The target is the addiction module toxin RelE from Bacteroidota.

Target sequence: MVIITKTTIEKYARRHTVAAEPLNTWYATAKAADWGHFPDVRNTFKSADYVGNNRIVFNIKGNDFRLIALVLFSTRTMFILWFGTHAEYDKINKLVGAKNIEYED

Starting nanobody, numbered sequentially rather than by an antibody scheme: QVQLVESGGGLVQAGGSLRLSCAASGIIFSEILMAWYRQDPGKQRALVARILIDGETKYDDSVKGRFTISRDNAKNTVHLQMNSLKPEDTAVYYCNAVSYSKPVEYWGQGTQVTVSS

Structure prediction before any mutation:
Amino acid sequence: MVIITKTTIEKYARRHTVAAEPLNTWYATAKAADWGHFPDVRNTFKSADYVGNNRIVFNIKGNDFRLIALVLFSTRTMFILWFGTHAEYDKINKLVGAKNIEYED
Amino acid sequence: QVQLVESGGGLVQAGGSLRLSCAASGIIFSEILMAWYRQDPGKQRALVARILIDGETKYDDSVKGRFTISRDNAKNTVHLQMNSLKPEDTAVYYCNAVSYSKPVEYWGQGTQVTVSS
């Protein structure tokens, strides 16, 4: 997959140093993958969750962190929308909804 | 308004060459990845070649060593040099762009490539 961007992943890793290795592992795995539809994502990441509007939620470092991506399957491209702790995810999901989180450059 | 305009398709004999061009307008060309896709009748579009902002390329295995994707940032164009064409390369070829600033995909109108045996 094309991941927009690696710099965003590196920023999240610096902000959450305990998640750095899991984030880098996730990035390397996702970059090497070729996802044509959501079942392919679940074959790569068993705990991945489709929350609607092309948004997929990934578990990072077990259940400690969440990463939200927007996936354009037809072009094998994804945008990193959001990253945070499980508690932060529960807040933003309740207030905004994970399917409604917009890409911020 | 974003436009992608393809050109250079046509009829060619097997073993021949074509050069496809895609002109992009209404978009910041330095902020997009560009790709060529093909569509066979009744099938989904499949990646042929992709070029990133930094010049990193990816090719479908069936076209490696025969096709070359390139970008001309001065002319806001992407090209697909198609060499050693086979009848199996016959398809509609689409130019595609994805912006790094906005999660929107753009498509050209498609250009027909027909390779006769």

The structures here are all computed, so every effect on binding is a prediction rather than a measurement.

## Position 100

For the Y100→F variant, we'd expect binding to be far weaker than that of the starting nanobody, our reference. Y100, in CDR3, lies against the target's I4 and makes a backbone hydrogen bond to the target's Y103. With phenylalanine, the complex cannot be modeled reliably. Only a hydroxyl is removed, and the backbone could in principle bond as before, so these contacts don't explain the loss.

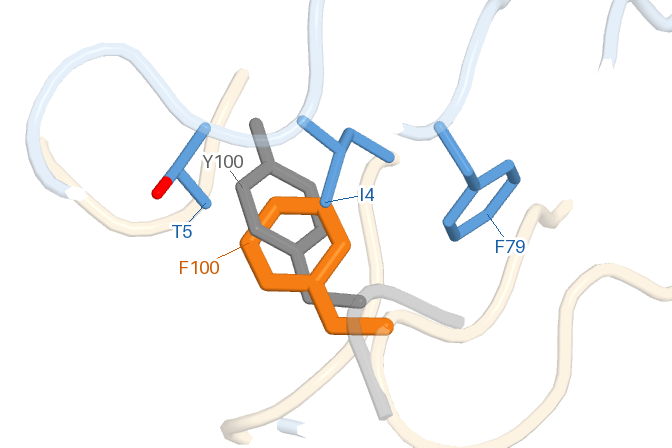
Y100→F beside the target's I4, T5 and F79, with the old side chain in gray, the new one in orange and target residues in blue. In every panel, a dashed line is a polar contact in that particular model; some don't hold up in repeat predictions, and the text doesn't count them.

## Position 103

In the P103→L variant, predicted recognition of the target is much poorer. The binder's P103, also in CDR3, nestles against a hydrophobic cluster formed by the target's L70, F79 and Y103. Leucine is hydrophobic too, yet gives no dependable binding geometry. Proline's compact ring and its restraint on the backbone may both matter here.

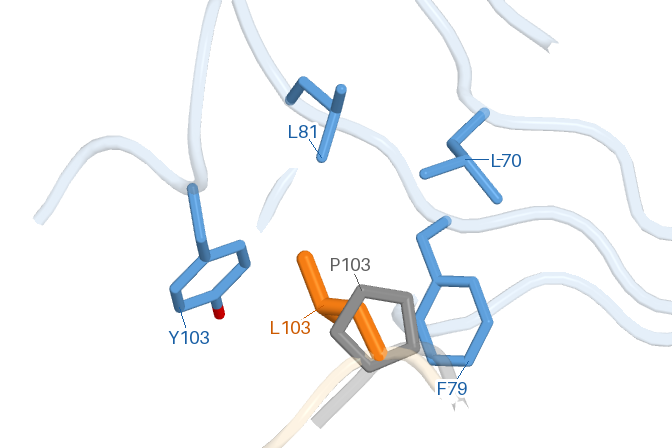
P103→L with the target's L70, F79, L81 and Y103.

## Position 50

If you make R50→Y in this binder, predicted binding drops sharply. R50, in CDR2, rests against the target's V2, while the tyrosine variant has no convincing placement on the target. Perhaps a rigid ring cannot follow the path of arginine's flexible chain. The starting design remains the reference.

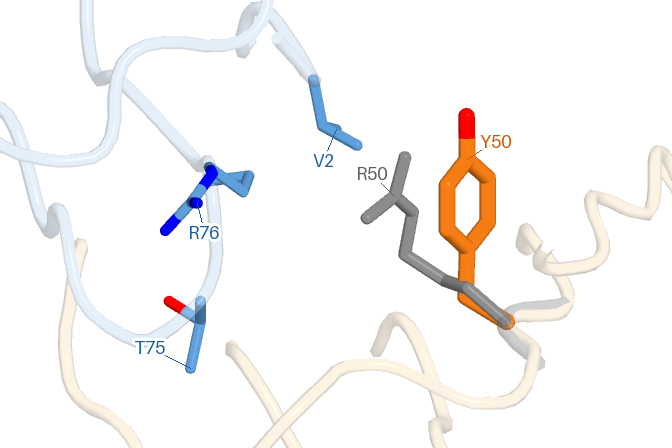
R50→Y near the target's V2, T75 and R76, with the variant laid onto the earlier design's pose.

## Position 96

For the N96→T variant, we'd expect stronger binding than the reference's. At the base of CDR3, asparagine and threonine alike only graze the target's T75. What changes is the binder's E105, whose hydrogen bond moves from the target's S74 to T75. The benefit may be indirect, with a β-branched residue steadying the foot of the loop. This variant becomes the reference, and T96 is carried forward.

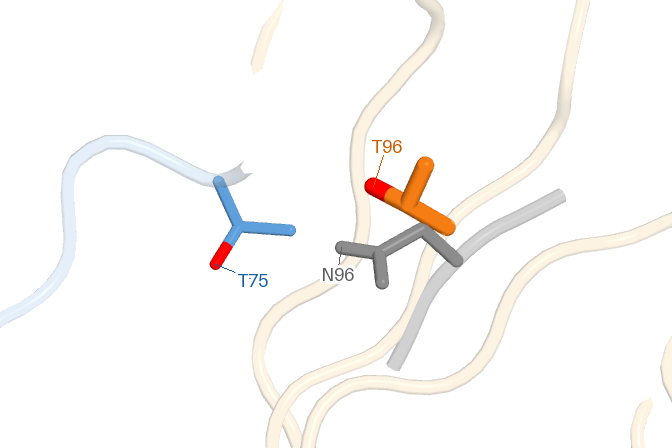
N96→T next to the target's T75.

## Positions 102 and 103

In the K102→D/P103→I variant, modeled recognition is far poorer, and no trustworthy complex emerges. In the reference, K102 only brushes the target's F79 and Y103, while P103 sits against both and against L70. The charge reversal can't be separated from the loss of proline, but the result agrees with the leucine variant in suggesting that a larger aliphatic side chain is a poor substitute for the ring.

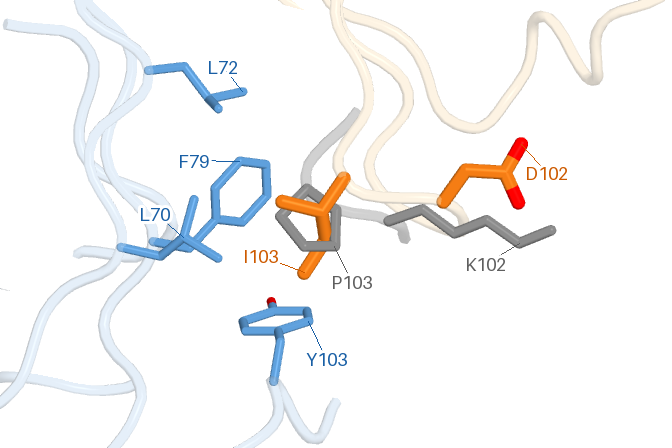
K102→D/P103→I with the target's L70, L72, F79 and Y103.

## Position 105

Make E105→N in CDR3, and predicted binding goes down. The binder's glutamate lies against the target's L72 and T75 and hydrogen-bonds to T75. Asparagine keeps all of this and adds a bond to S74, so the contacts alone don't account for the decline. One possibility is that the hydroxyls of this target loop prefer a charged carboxylate to a neutral amide. The reference keeps E105.

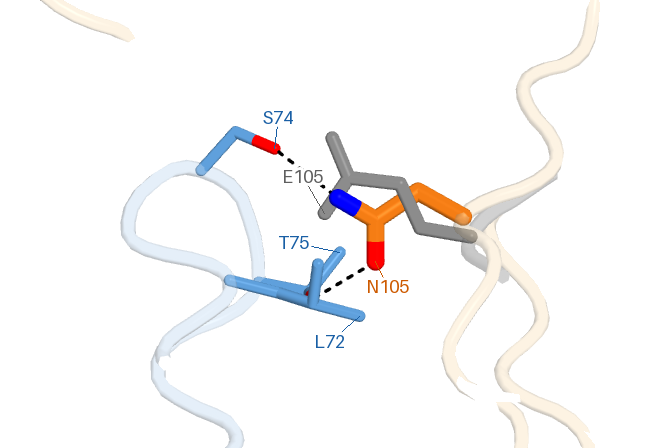
E105→N with the target's L72, S74 and T75.

## Positions 52 and 104

For the L52→I/V104→Y variant, we'd expect binding to fall far below the reference's. L52 in CDR2 leans on the target's V2, and V104 in CDR3 hardly reaches the target's L72. After the replacements, the binder's position is uncertain. Moving the branch point at 52 could spoil the fit to V2, or the ring at 104 could crowd the loop; this variant can't tell us which.

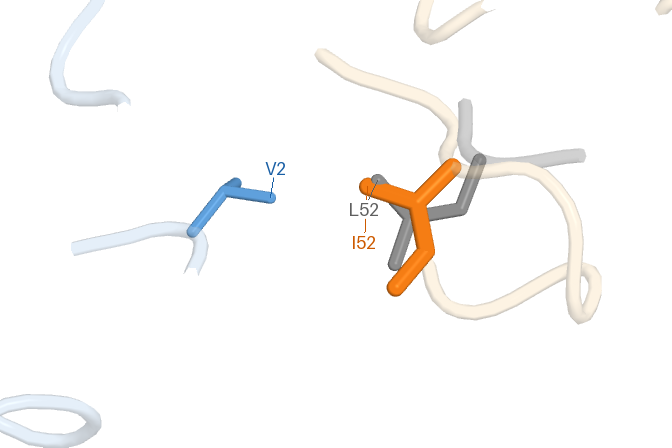
The L52→I replacement beside the target's V2.

## Positions 100 and 101

In the Y100→F/S101→G variant, recognition is predicted to be much poorer, with no well-defined complex. The binder's S101 has only glancing contact with the target's Y103 and D105, whereas Y100 engages the target's I4 and Y103 directly. Glycine may loosen the loop, but Y100→F was already damaging by itself, so we learn only that glycine doesn't rescue it.

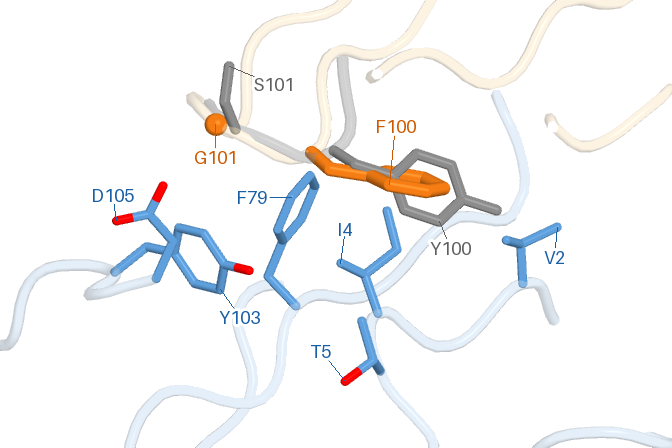
Y100→F/S101→G with the target's V2, I4, T5, F79, Y103 and D105.

## Position 100 with T96 in place

If you make Y100→F alone in the current reference, computed binding again falls steeply. Where tyrosine meets the target's I4 and bonds through the backbone to its Y103, phenylalanine yields no credible arrangement. The preference for tyrosine thus holds with either residue at 96, although the role of its hydroxyl remains unexplained.

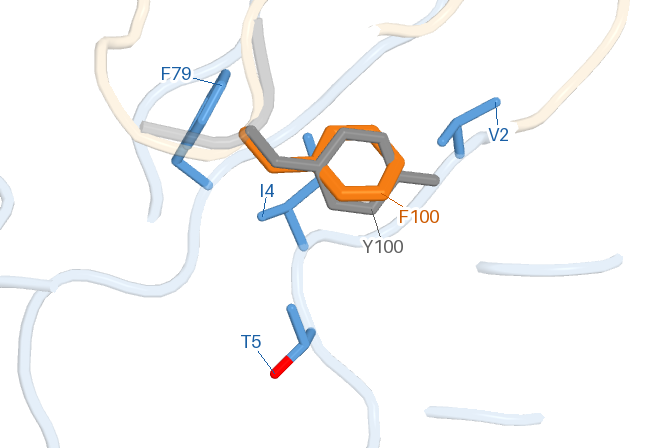
Y100→F with the target's V2, I4, T5 and F79.

## Positions 50 and 104

For the R50→Y/V104→F variant, we'd expect much weaker binding than the reference's. R50's contact with the target's V2 and V104's faint touch on its L72 give way to a complex that can't be placed with any assurance. R50→Y could be enough to explain this. Both variants with an aromatic residue at 104 fare badly, but each carries another replacement, so the case against a ring there is unproven.

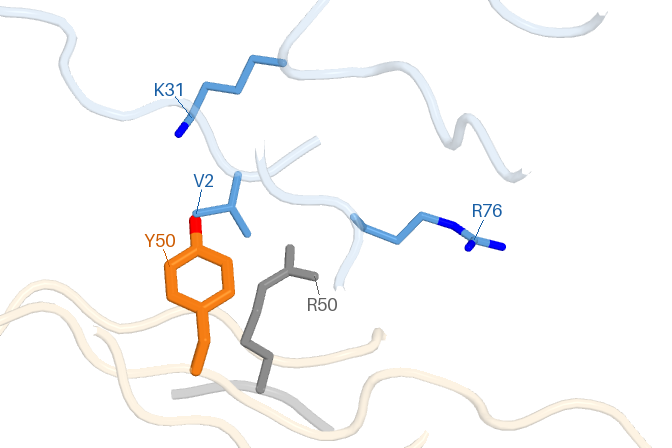
The R50→Y replacement with the target's V2, K31 and R76.

## A larger side chain at 98

In the V98→I variant, predicted recognition is poorer. V98, in CDR3, fits against the target's T75, T77 and F79, and isoleucine touches the same residues. The extra methylene finds no new partner, which suggests that valine already fills the available space.

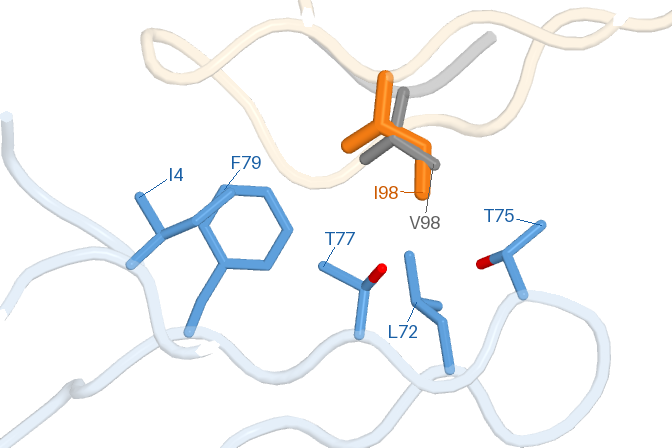
V98→I among the target's I4, L72, T75, T77 and F79.

## A polar side chain at 98

Make V98→N instead, and predicted binding plummets. Valine's fit against the target's T75, T77 and F79 is lost to a model with no reliable docking position. An amide pressed against a phenyl ring and threonine methyl groups would probably shed water without adequate compensation. Taken with isoleucine, this points to a site that wants something small and nonpolar, and the reference keeps V98.

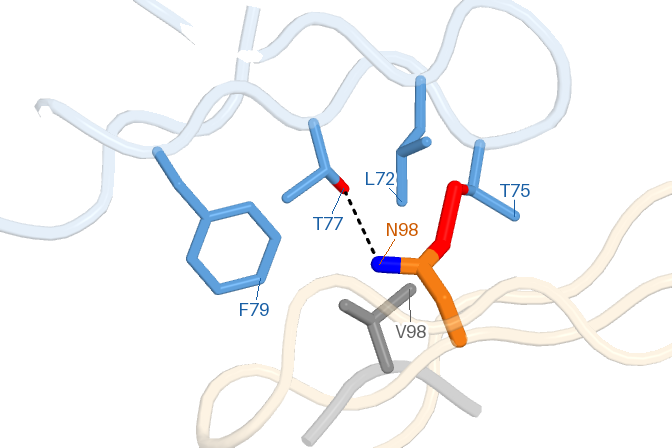
V98→N with the target's L72, T75, T77 and F79.

## An aromatic side chain at 33

For the L33→Y variant, we'd expect binding to be stronger than the reference's. Leucine at this CDR1 position reaches only the target's V2. Tyrosine keeps that contact, extends to T77, and hydrogen-bonds to both T77 and the backbone of T75. The ring seems to preserve the nonpolar contact while delivering a hydroxyl to polar groups that leucine cannot use. This variant, with Y33 and T96, becomes the reference.

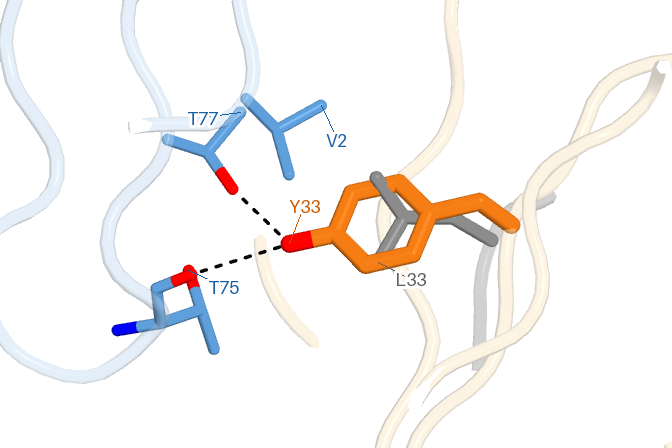
L33→Y with the target's V2, T75 and T77.

## A charged side chain at 33

In the Y33→R variant, modeled recognition is far poorer. Tyrosine ties together the target's V2, T77 and T75 backbone, whereas arginine leaves the binding mode unresolved. Arginine has length and hydrogen-bond donors, but it is flexible and puts a charge near V2. The site probably needs a nonpolar body more than it needs reach alone.

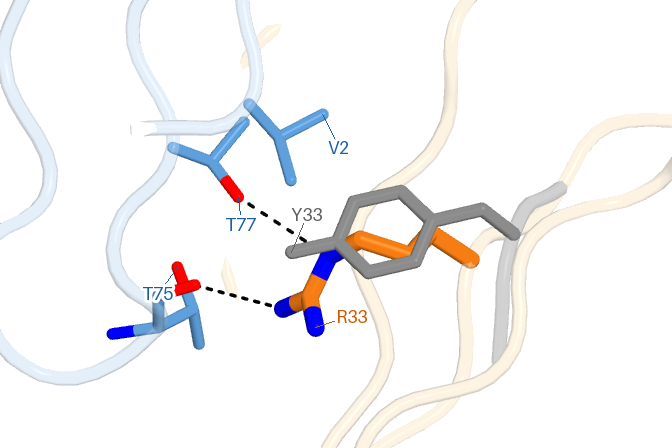
Y33→R with the target's V2, T75 and T77.

## Positions 101 and 105

If you make S101→K/E105→D in this binder, predicted binding goes up. Serine at 101 only skims the target's Y103 and D105, but lysine lies along the target's D105 and forms a salt bridge with it. At the binder's own position 105, aspartate does what glutamate does in the current reference, contacting the target's L72 and T75 and hydrogen-bonding to S74 and T75.

The salt bridge is an appealing explanation, though the shorter acid might also hold the loop more closely, and neither replacement is tested alone. Both are carried into the new reference.

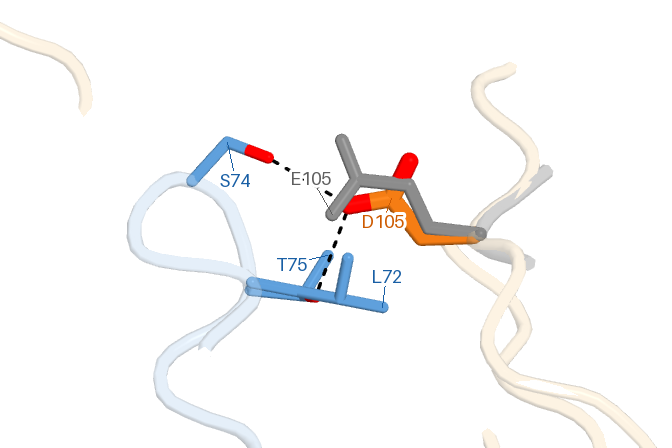
The binder's E105→D replacement with the target's L72, S74 and T75.

## Positions 102 and 105

For the K102→W/D105→T variant, we'd expect far weaker binding than the reference's. Tryptophan, like lysine, scarcely meets the target's F79 and Y103. Threonine at 105 keeps its contact and hydrogen bond with the target's T75 but loses L72 and the bond to S74. The binder's V98 also parts from the target's T77, and its framework W107 from S74. This wider loosening fits a preference for an acid at 105, though the bulky tryptophan may share the blame.

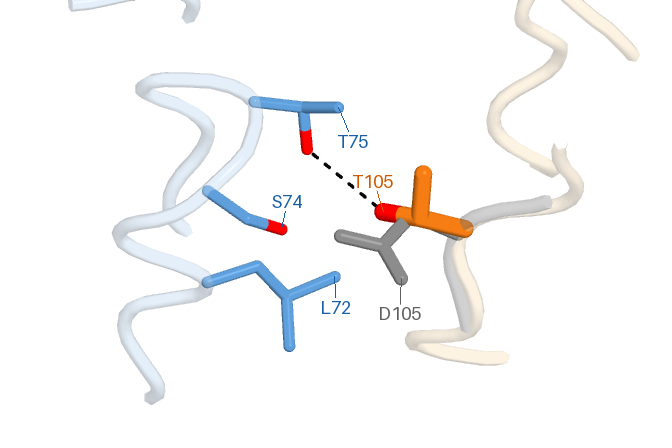
The binder's D105→T replacement with the target's L72, S74 and T75.

## Positions 33 and 52

In the Y33→Q/L52→V variant, predicted recognition is much poorer. Glutamine still touches the target's V2 and bonds to T77, but loses tyrosine's hydrogen bond to the T75 backbone. Valine, shorter than leucine, no longer holds V2 or any other target residue consistently. Either loss could be responsible, and the reference stands.

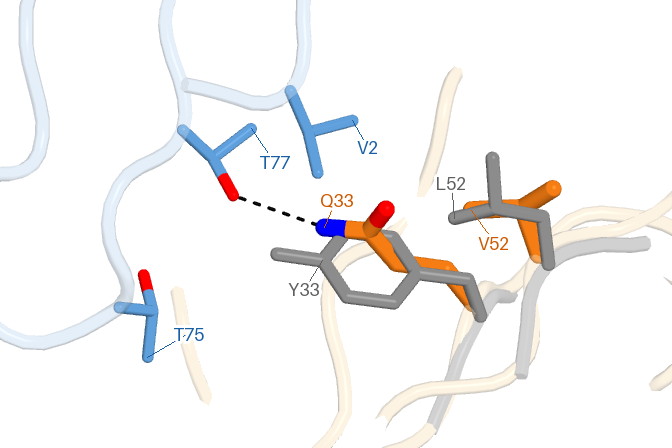
Y33→Q/L52→V with the target's V2, T75 and T77.

## What this target wants

The best design overall carries L33→Y/N96→T/S101→K/E105→D. It is predicted to bind far better than the starting nanobody, and its interface is modeled with confidence.

Final sequence: QVQLVESGGGLVQAGGSLRLSCAASGIIFSEIYMAWYRQDPGKQRALVARILIDGETKYDDSVKGRFTISRDNAKNTVHLQMNSLKPEDTAVYYCTAVSYKKPVDYWGQGTQVTVSS

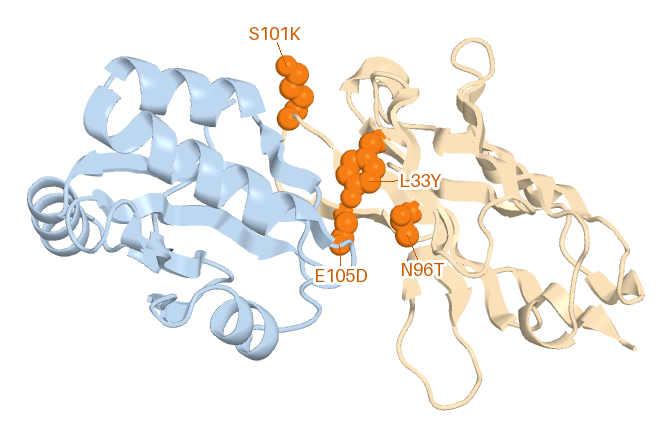
The whole final complex, with the target in pale blue, the binder in pale orange and side chains that differ from the start as orange spheres.

The predictions favor a binder that surrounds the target's S74–T75 loop with well-placed polar groups and covers the adjoining strands with closely fitting nonpolar ones. Tyrosine is preferred at binder position 33, where it links the target's V2 to T75 and T77. Position 105 does best with an acid facing S74 and T75, and position 96 with threonine. The framework residues Y37 and W107, never varied, also bear on T75, with Y37 bonding to its backbone.

Along the strands, the models favor the binder's small V98 against T77 and F79, Y100 against I4, and P103 in the cluster of the target's L70, F79 and Y103. The binder's R50 and L52 cover V2. Salt bridges complete the interface, from the binder's unvaried E56 to the target's K31 and from its K101 to the target's D105.

The predictions argue against arginine at 33, tyrosine at 50, a larger or polar residue at 98, phenylalanine at 100, an aliphatic substitute for proline at 103, and a neutral residue at 105. Changes at 52, 102 and 104 come only in pairs that fare badly, so they call for caution but remain untested on their own.